The starting design is a 76-residue helical minibinder that sits against a bacterial VapC family toxin from a type II toxin-antitoxin system. Its first helix forms most of the interface, with support from its third. All structures and outcomes here are inferred from computational predictions, not measured.

Target sequence: MNYLIDTDVLIDWLRGKKTVLRFFQETKGVLYYSSITRKELLVGCNNISEKERILNLLRTMRIVRVDPVIALKASEFLNKYPNNPLYKSDSLIAATACVKKCFL

Starting binder: DQEIRVAVNLVRARRLFREARRGAPNARELLREALRSSKLSLYLARSYAPPEMVRRIEAFRRDLIAYASDYFRRNP

The two are predicted to dock like this:
Amino acid sequence: MNYLIDTDVLIDWLRGKKTVLRFFQETKGVLYYSSITRKELLVGCNNISEKERILNLLRTMRIVRVDPVIALKASEFLNKYPNNPLYKSDSLIAATACVKKCFL
Amino acid sequence: DQEIRVAVNLVRARRLFREARRGAPNARELLREALRSSKLSLYLARSYAPPEMVRRIEAFRRDLIAYASDYFRRNP
């Protein structure tokens, strides 16, 4: 099974949440993360040690960049559901998972 | 098309729950929104998503409901 690891999972990992630590130790599928997720985490870190821990974990995973296919999928969703007040990044993460056929 | 709707509402609910746990002053409203978003995600997932995705949303909602119930009890 392939997974797209989002910001919340990585924050929970940094904070030592046991279920998340077990997930990373036991998962046998491919782990992806979005370039958006990396940016959000690094902007939010106040501490060089935390930044290095996150970067080291991300090295074990595969980055997915926002390409035109993902961007179009997100735009189509936002246009189709205009009464859903979403942050742009939420729709891009969701579109990434759908395009890459990954579990969130 | 409903697959992305499942995903967007889950991502949104996770973000709102994280913000509420950080002690945001509007945590009550964030938790209410997270409950609504994740409920919609689960409802759609039962029709349009694989069973593994349904189980992951159910696990998330159990954690959210437990936290929110405790929060609402402490903050009437």

Along helix 1, binder I4, A7, V8 and V11 cover a largely hydrophobic patch that includes target F77, L86, I93, A94 and C98. Binder R14, R15 and R21 form salt bridges with target D6, D90 and D12, respectively. On helix 3, binder E52, M53 and R56 meet the target's chain ends at M1, Y3, F103 and L104. Each mutant is compared with the reference, the best binder so far, which is initially this design.

The first mutant combines E3->R, R5->L and A7->I. Predicted outcome: a large loss of affinity. The original residues touch target C98, F77/Y81 and A94, respectively. The mutant cannot be placed reliably on the target, so no contacts identify the replacement responsible.

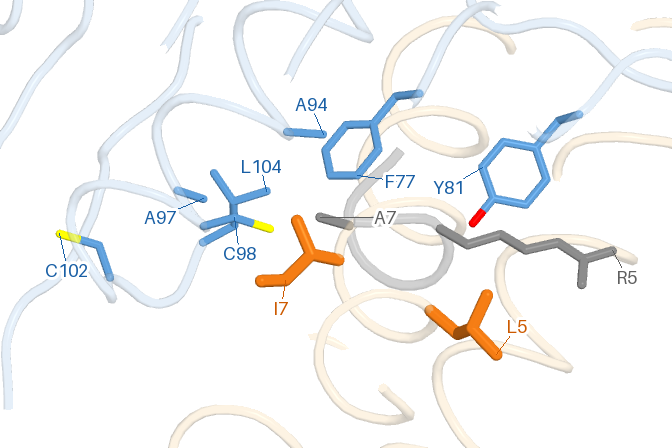
A7->I and R5->L near target F77, Y81 and A94, with old side chains gray, new ones orange and target residues blue. Dashes in these pictures mark polar contacts in a single prediction; the text follows the consensus of the predictions, so the two can differ.

For this binder, R14->T with M53->G is predicted to hinder binding severely. In the reference, binder R14 pairs with target D6 and hydrogen-bonds to the backbone of target L104, against which binder M53 rests. No dependable complex emerges, possibly because the shorter residues cannot reach these partners.

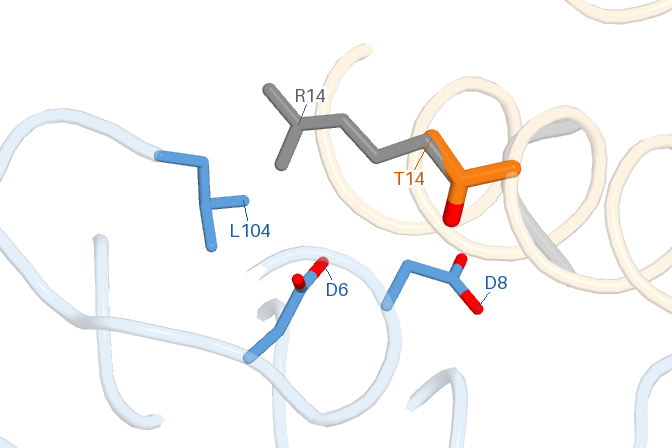
R14->T, overlaid on the earlier design's pose, near target D6, D8 and L104.

With F17->R and M53->E in place, modelled binding is stronger than for the reference. Binder F17 has no stable partner, whereas R17 forms a salt bridge with target D8. Binder E53 gives up methionine's contact with target L104 and only grazes F103. The added charge pair plausibly outweighs the lost packing, and both replacements enter the reference.

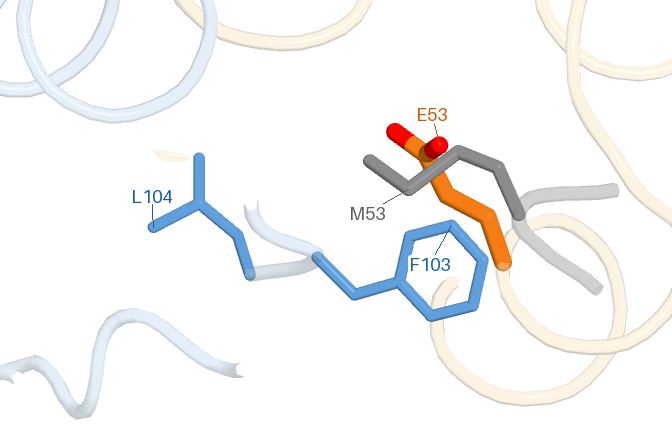
M53->E beside target F103 and L104.

The E3->M, R15->A, D63->E variant is expected to bind the target much worse. It alters a contact with target C98 and salt bridges to target D90 and K17, and its placement is uncertain. Alanine cannot pair with target D90 as arginine does, a likely but unisolated cause.

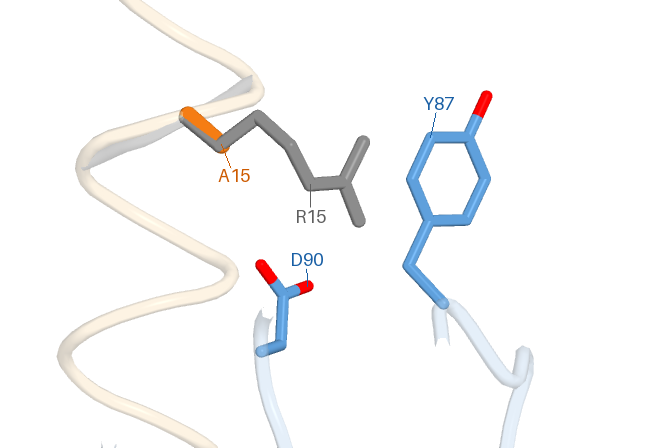
R15->A, overlaid on the earlier design's pose, near target Y87 and D90.

Next is I4->E with R5->L. Predicted outcome: loss of affinity. Binder E4 gains salt bridges to target K73 and K80 but lacks isoleucine's contacts with target A94 and A95. Binder L5 keeps target Y81 and loses F77. Binder A7 and V8 also leave target A94, although binder V11 reaches it, so poorer packing may offset the new charge pairs.

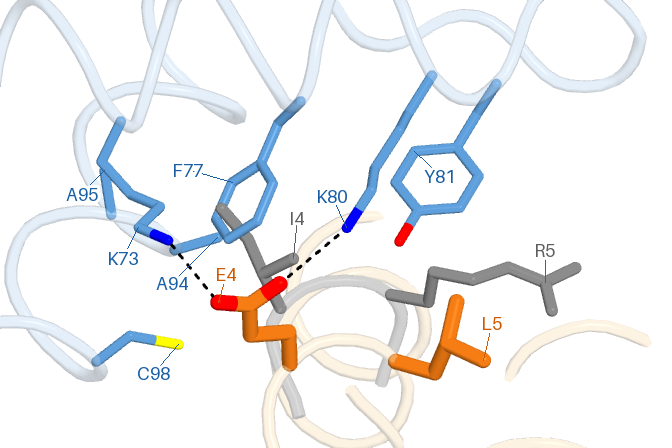
I4->E and R5->L among target K73, F77, K80, Y81 and A94.

Together, R5->V, R14->N and D63->Q are computed to hinder binding greatly. The replaced residues supply packing against target F77 and Y81 and salt bridges to target D6 and K17. Neutral amides cannot preserve those bridges, which may be why no convincing bound arrangement appears.

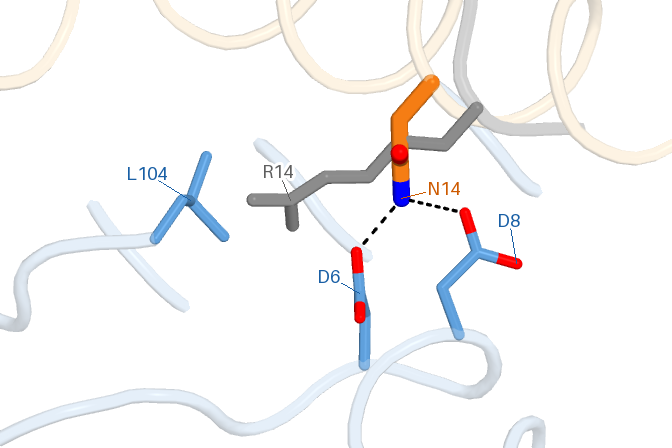
R14->N near target D6, D8 and L104.

With I4->E, A7->V and E29->Q in place, predicted binding is stronger than for the reference. Binder E4 again pairs with target K73 and K80, but now the larger binder V7 spans target A94 and C98. Binder position 29 has no lasting contact before or after. Valine may supply the packing that the earlier I4->E mutant lacks, though it is not tested alone. All three replacements carry forward.

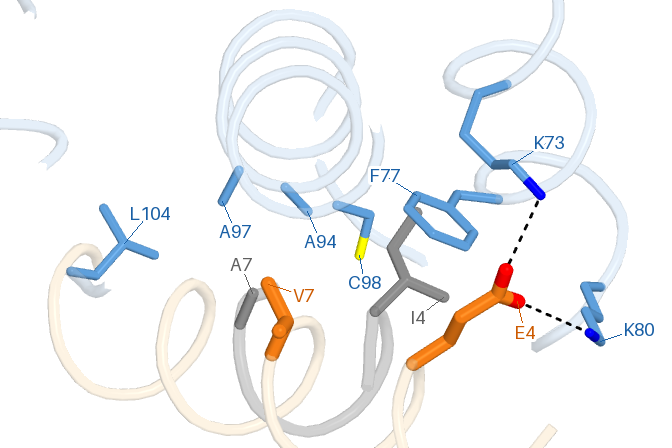
I4->E and A7->V with target K73, K80, A94 and C98.

The R5->L, E53->Q variant is predicted to bind the target better. Binder L5 settles against target Y81, which the arginine only brushes in the reference, and binder D1 and E4 gain hydrogen bonds to that tyrosine. Binder Q53 keeps target F103 and adds a hydrogen bond to the target L104 backbone, presumably because an amide can donate one. Both replacements are kept, so the earlier setbacks involving R5->L do not rule out leucine there.

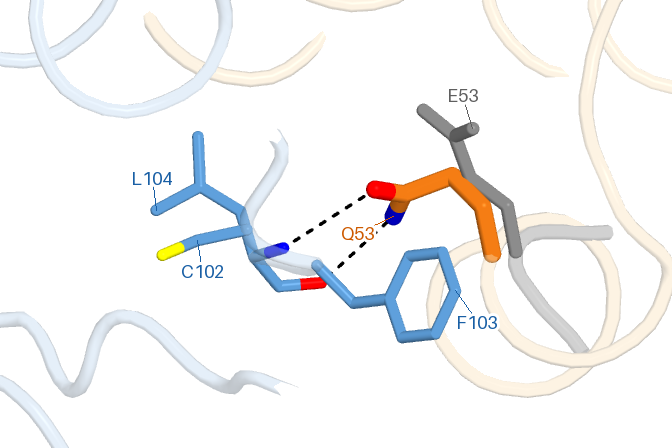
E53->Q beside target C102, F103 and L104.

Another mutant carries P50->R, E52->Q and Q53->L. Predicted outcome: a large loss of affinity. Binder positions 50 and 53 nearly lose touch with target F103, while positions 52 and 53 lose their hydrogen bonds to target Y3 and L104. The loosened hold on the target's chain ends probably accounts for the drop.

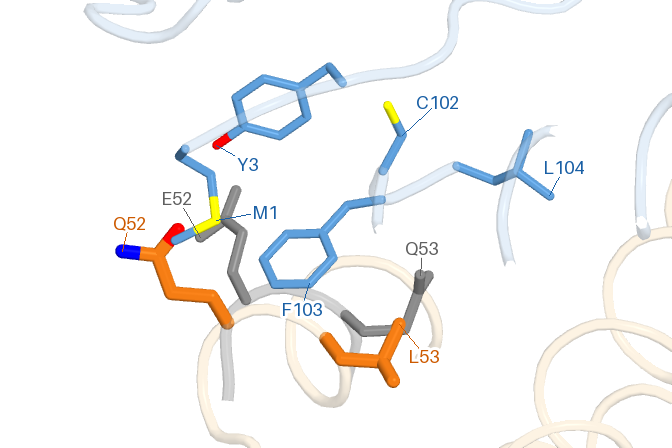
E52->Q and Q53->L with target M1, Y3, F103 and L104.

For this binder, combining R18->N, Q53->N and R56->W is expected to hinder binding badly. In the reference, binder R18 pairs with target D8 and E40, and binder Q53 and R56 both hydrogen-bond to the target L104 backbone. Short amides and a bulky ring may fail to reproduce these links, but the mutant's position is too uncertain to tell.

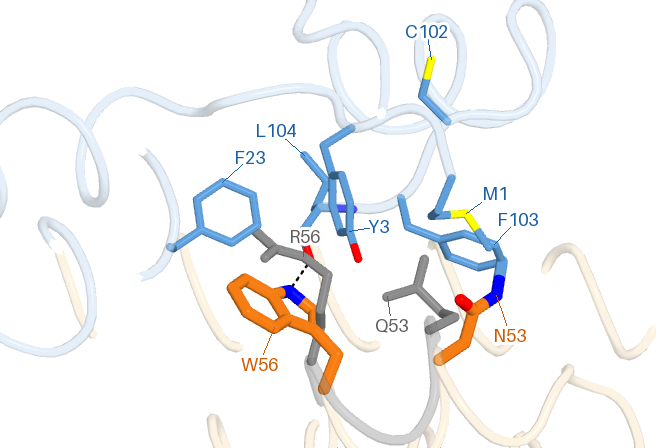
R56->W and Q53->N near target Y3, F23, F103 and L104.

With R12->H and L40->A in place, computed binding is about the same as for the reference. Binder H12 preserves the hydrogen bond to the target P85 backbone and exchanges target N84 for L86 as a packing partner. Binder L40 only skims target N84, so alanine seems to sacrifice little. Neither replacement is adopted.

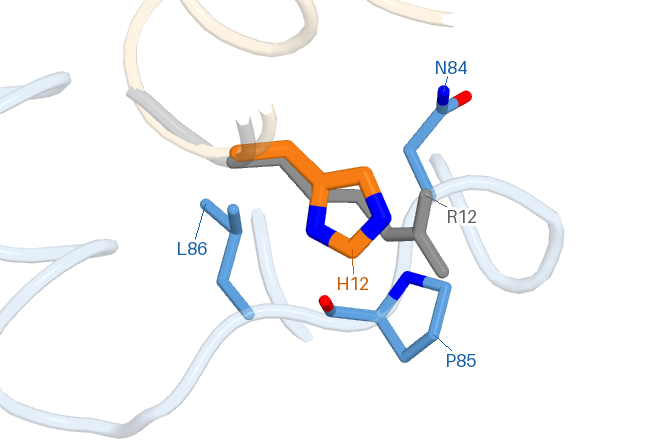
R12->H beside target N84, P85 and L86.

The V11->Q, R14->Y variant is modelled as binding far worse. Binder Q11 hydrogen-bonds to target D90 and shifts its packing from target A94 to I93. Binder Y14 touches target D6 and L104 but forms no salt bridge. Both the lost charge pair and a polar group in a hydrophobic patch could contribute.

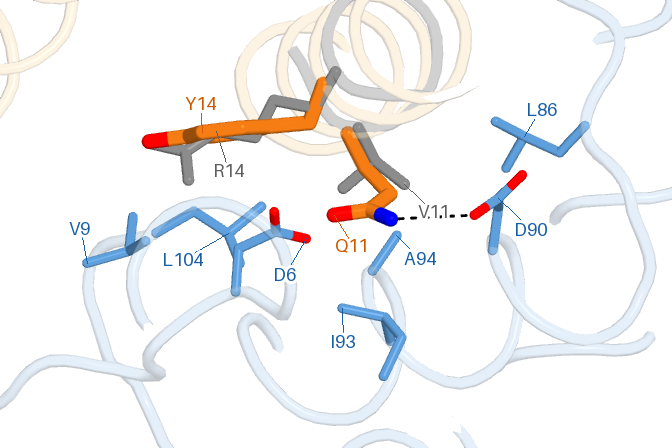
V11->Q and R14->Y among target D6, D90, I93, A94 and L104.

The next replacements are E4->I, V11->R and Q53->M. Predicted outcome: a steep loss of affinity. No trustworthy pose results. The changes remove the groups that bond to target K73, K80, Y81 and L104, and arginine may be too long for valine's place against target D90 and A94.

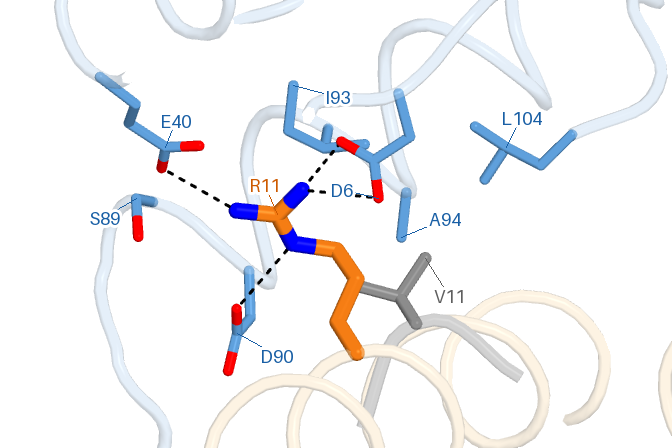
V11->R near target D6, D90, I93 and A94.

Pairing E4->I with V11->F is predicted to hinder binding sharply. Binder I4 touches target K73, F77 and C98, but both lysine salt bridges disappear, as do hydrogen bonds to target Y81 and N84. Binder F11 reaches target D6, I93 and L104 as well as A94, yet its bulk may unsettle the helix.

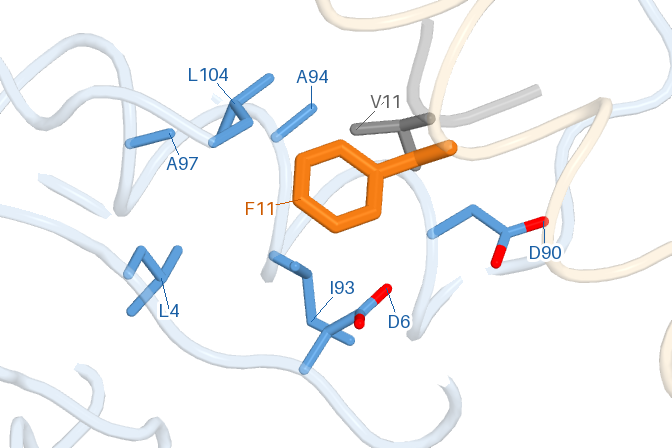
V11->F among target D6, I93, A94 and L104.

With R15->F and R56->S in place, expected binding is much weaker than for the reference. Binder F15 still lies against target Y87 and D90, but without the salt bridges to target E40 and D90 or the hydrogen bond to S89. Binder S56 retains the bond to the target L104 backbone while losing target Y3 and F23. Each substitute appears to do only part of arginine's job.

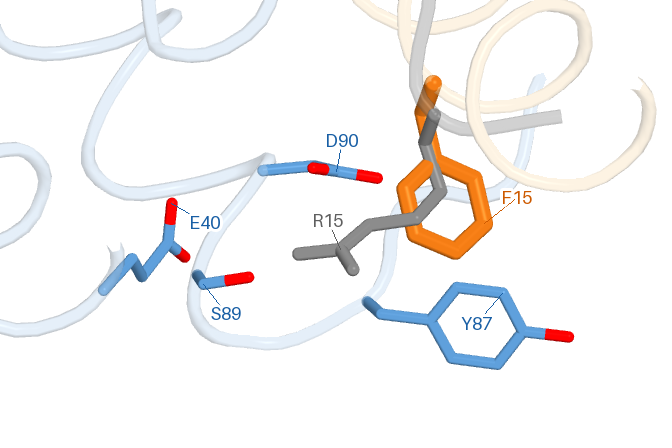
R15->F with target E40, Y87, S89 and D90.

The L40->V, R56->E variant is computed to bind the target far worse. Binder E56 keeps only target Y3, losing F23 and L104, and helix 1 also sheds contacts, including a salt bridge to target E40. Binder position 40 loses just a glancing contact and tolerates alanine in an earlier mutant, so the charge reversal is the likelier cause.

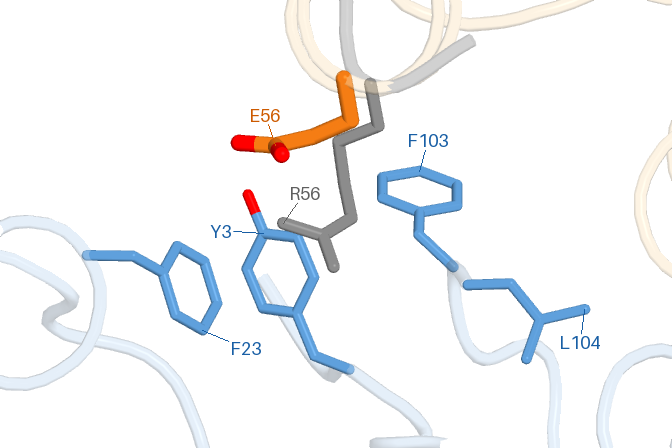
R56->E near target Y3, F23, F103 and L104.

A further mutant has V7->I and R18->Q. Predicted outcome: essentially no change in affinity. Binder I7 covers target A94 and C98 as valine does. Binder Q18 stays against target T7 but loses the salt bridges to target D8 and E40, and the contacts do not show why this costs so little. The reference is unchanged.

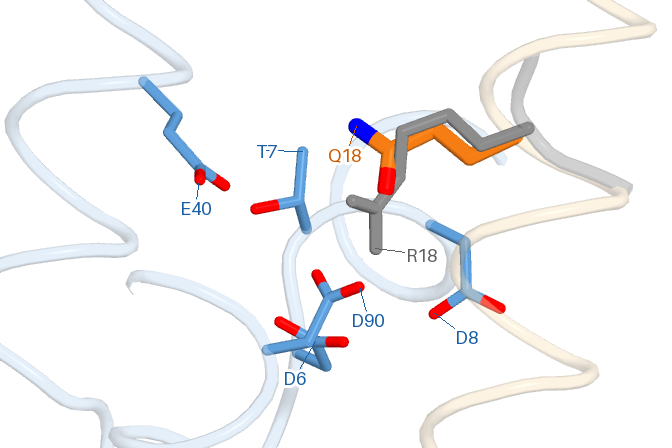
R18->Q beside target T7, D8 and E40.

The best design overall carries I4->E, R5->L, A7->V, F17->R, E29->Q and M53->Q. It is predicted to bind far better than the start, with a confidently modelled interface.

Final binder: DQEELVVVNLVRARRLRREARRGAPNARQLLREALRSSKLSLYLARSYAPPEQVRRIEAFRRDLIAYASDYFRRNP

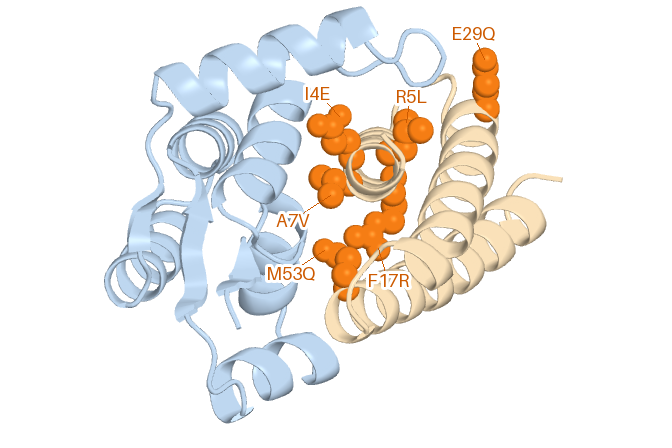
The whole final complex, with the target pale blue, the binder pale orange and side chains that differ from the start as orange spheres.

The predictions favor a binder whose first helix follows the target's changing chemistry. Glutamate at binder position 4 suits target K73 and K80 when accompanied by valine or isoleucine at position 7, and in that setting leucine at 5 fits against target Y81. Compact valines at binder positions 8 and 11 cover the hydrophobic patch. Arginines should then face the acidic surface, particularly at binder positions 14 and 15, with 17 and 21 extending the pairing and 12 and 18 appearing more tolerant.

Around helix 3, the predictions favor keeping binder P50, E52, Q53 and R56, which combine packing with hydrogen bonds at the target's chain ends. Although every mutant changes several residues, the patterns argue against large side chains at binder position 11, against losing arginine at 14, 15 or 56, and against trading the polar links at 4 and 53 for hydrophobic contact alone.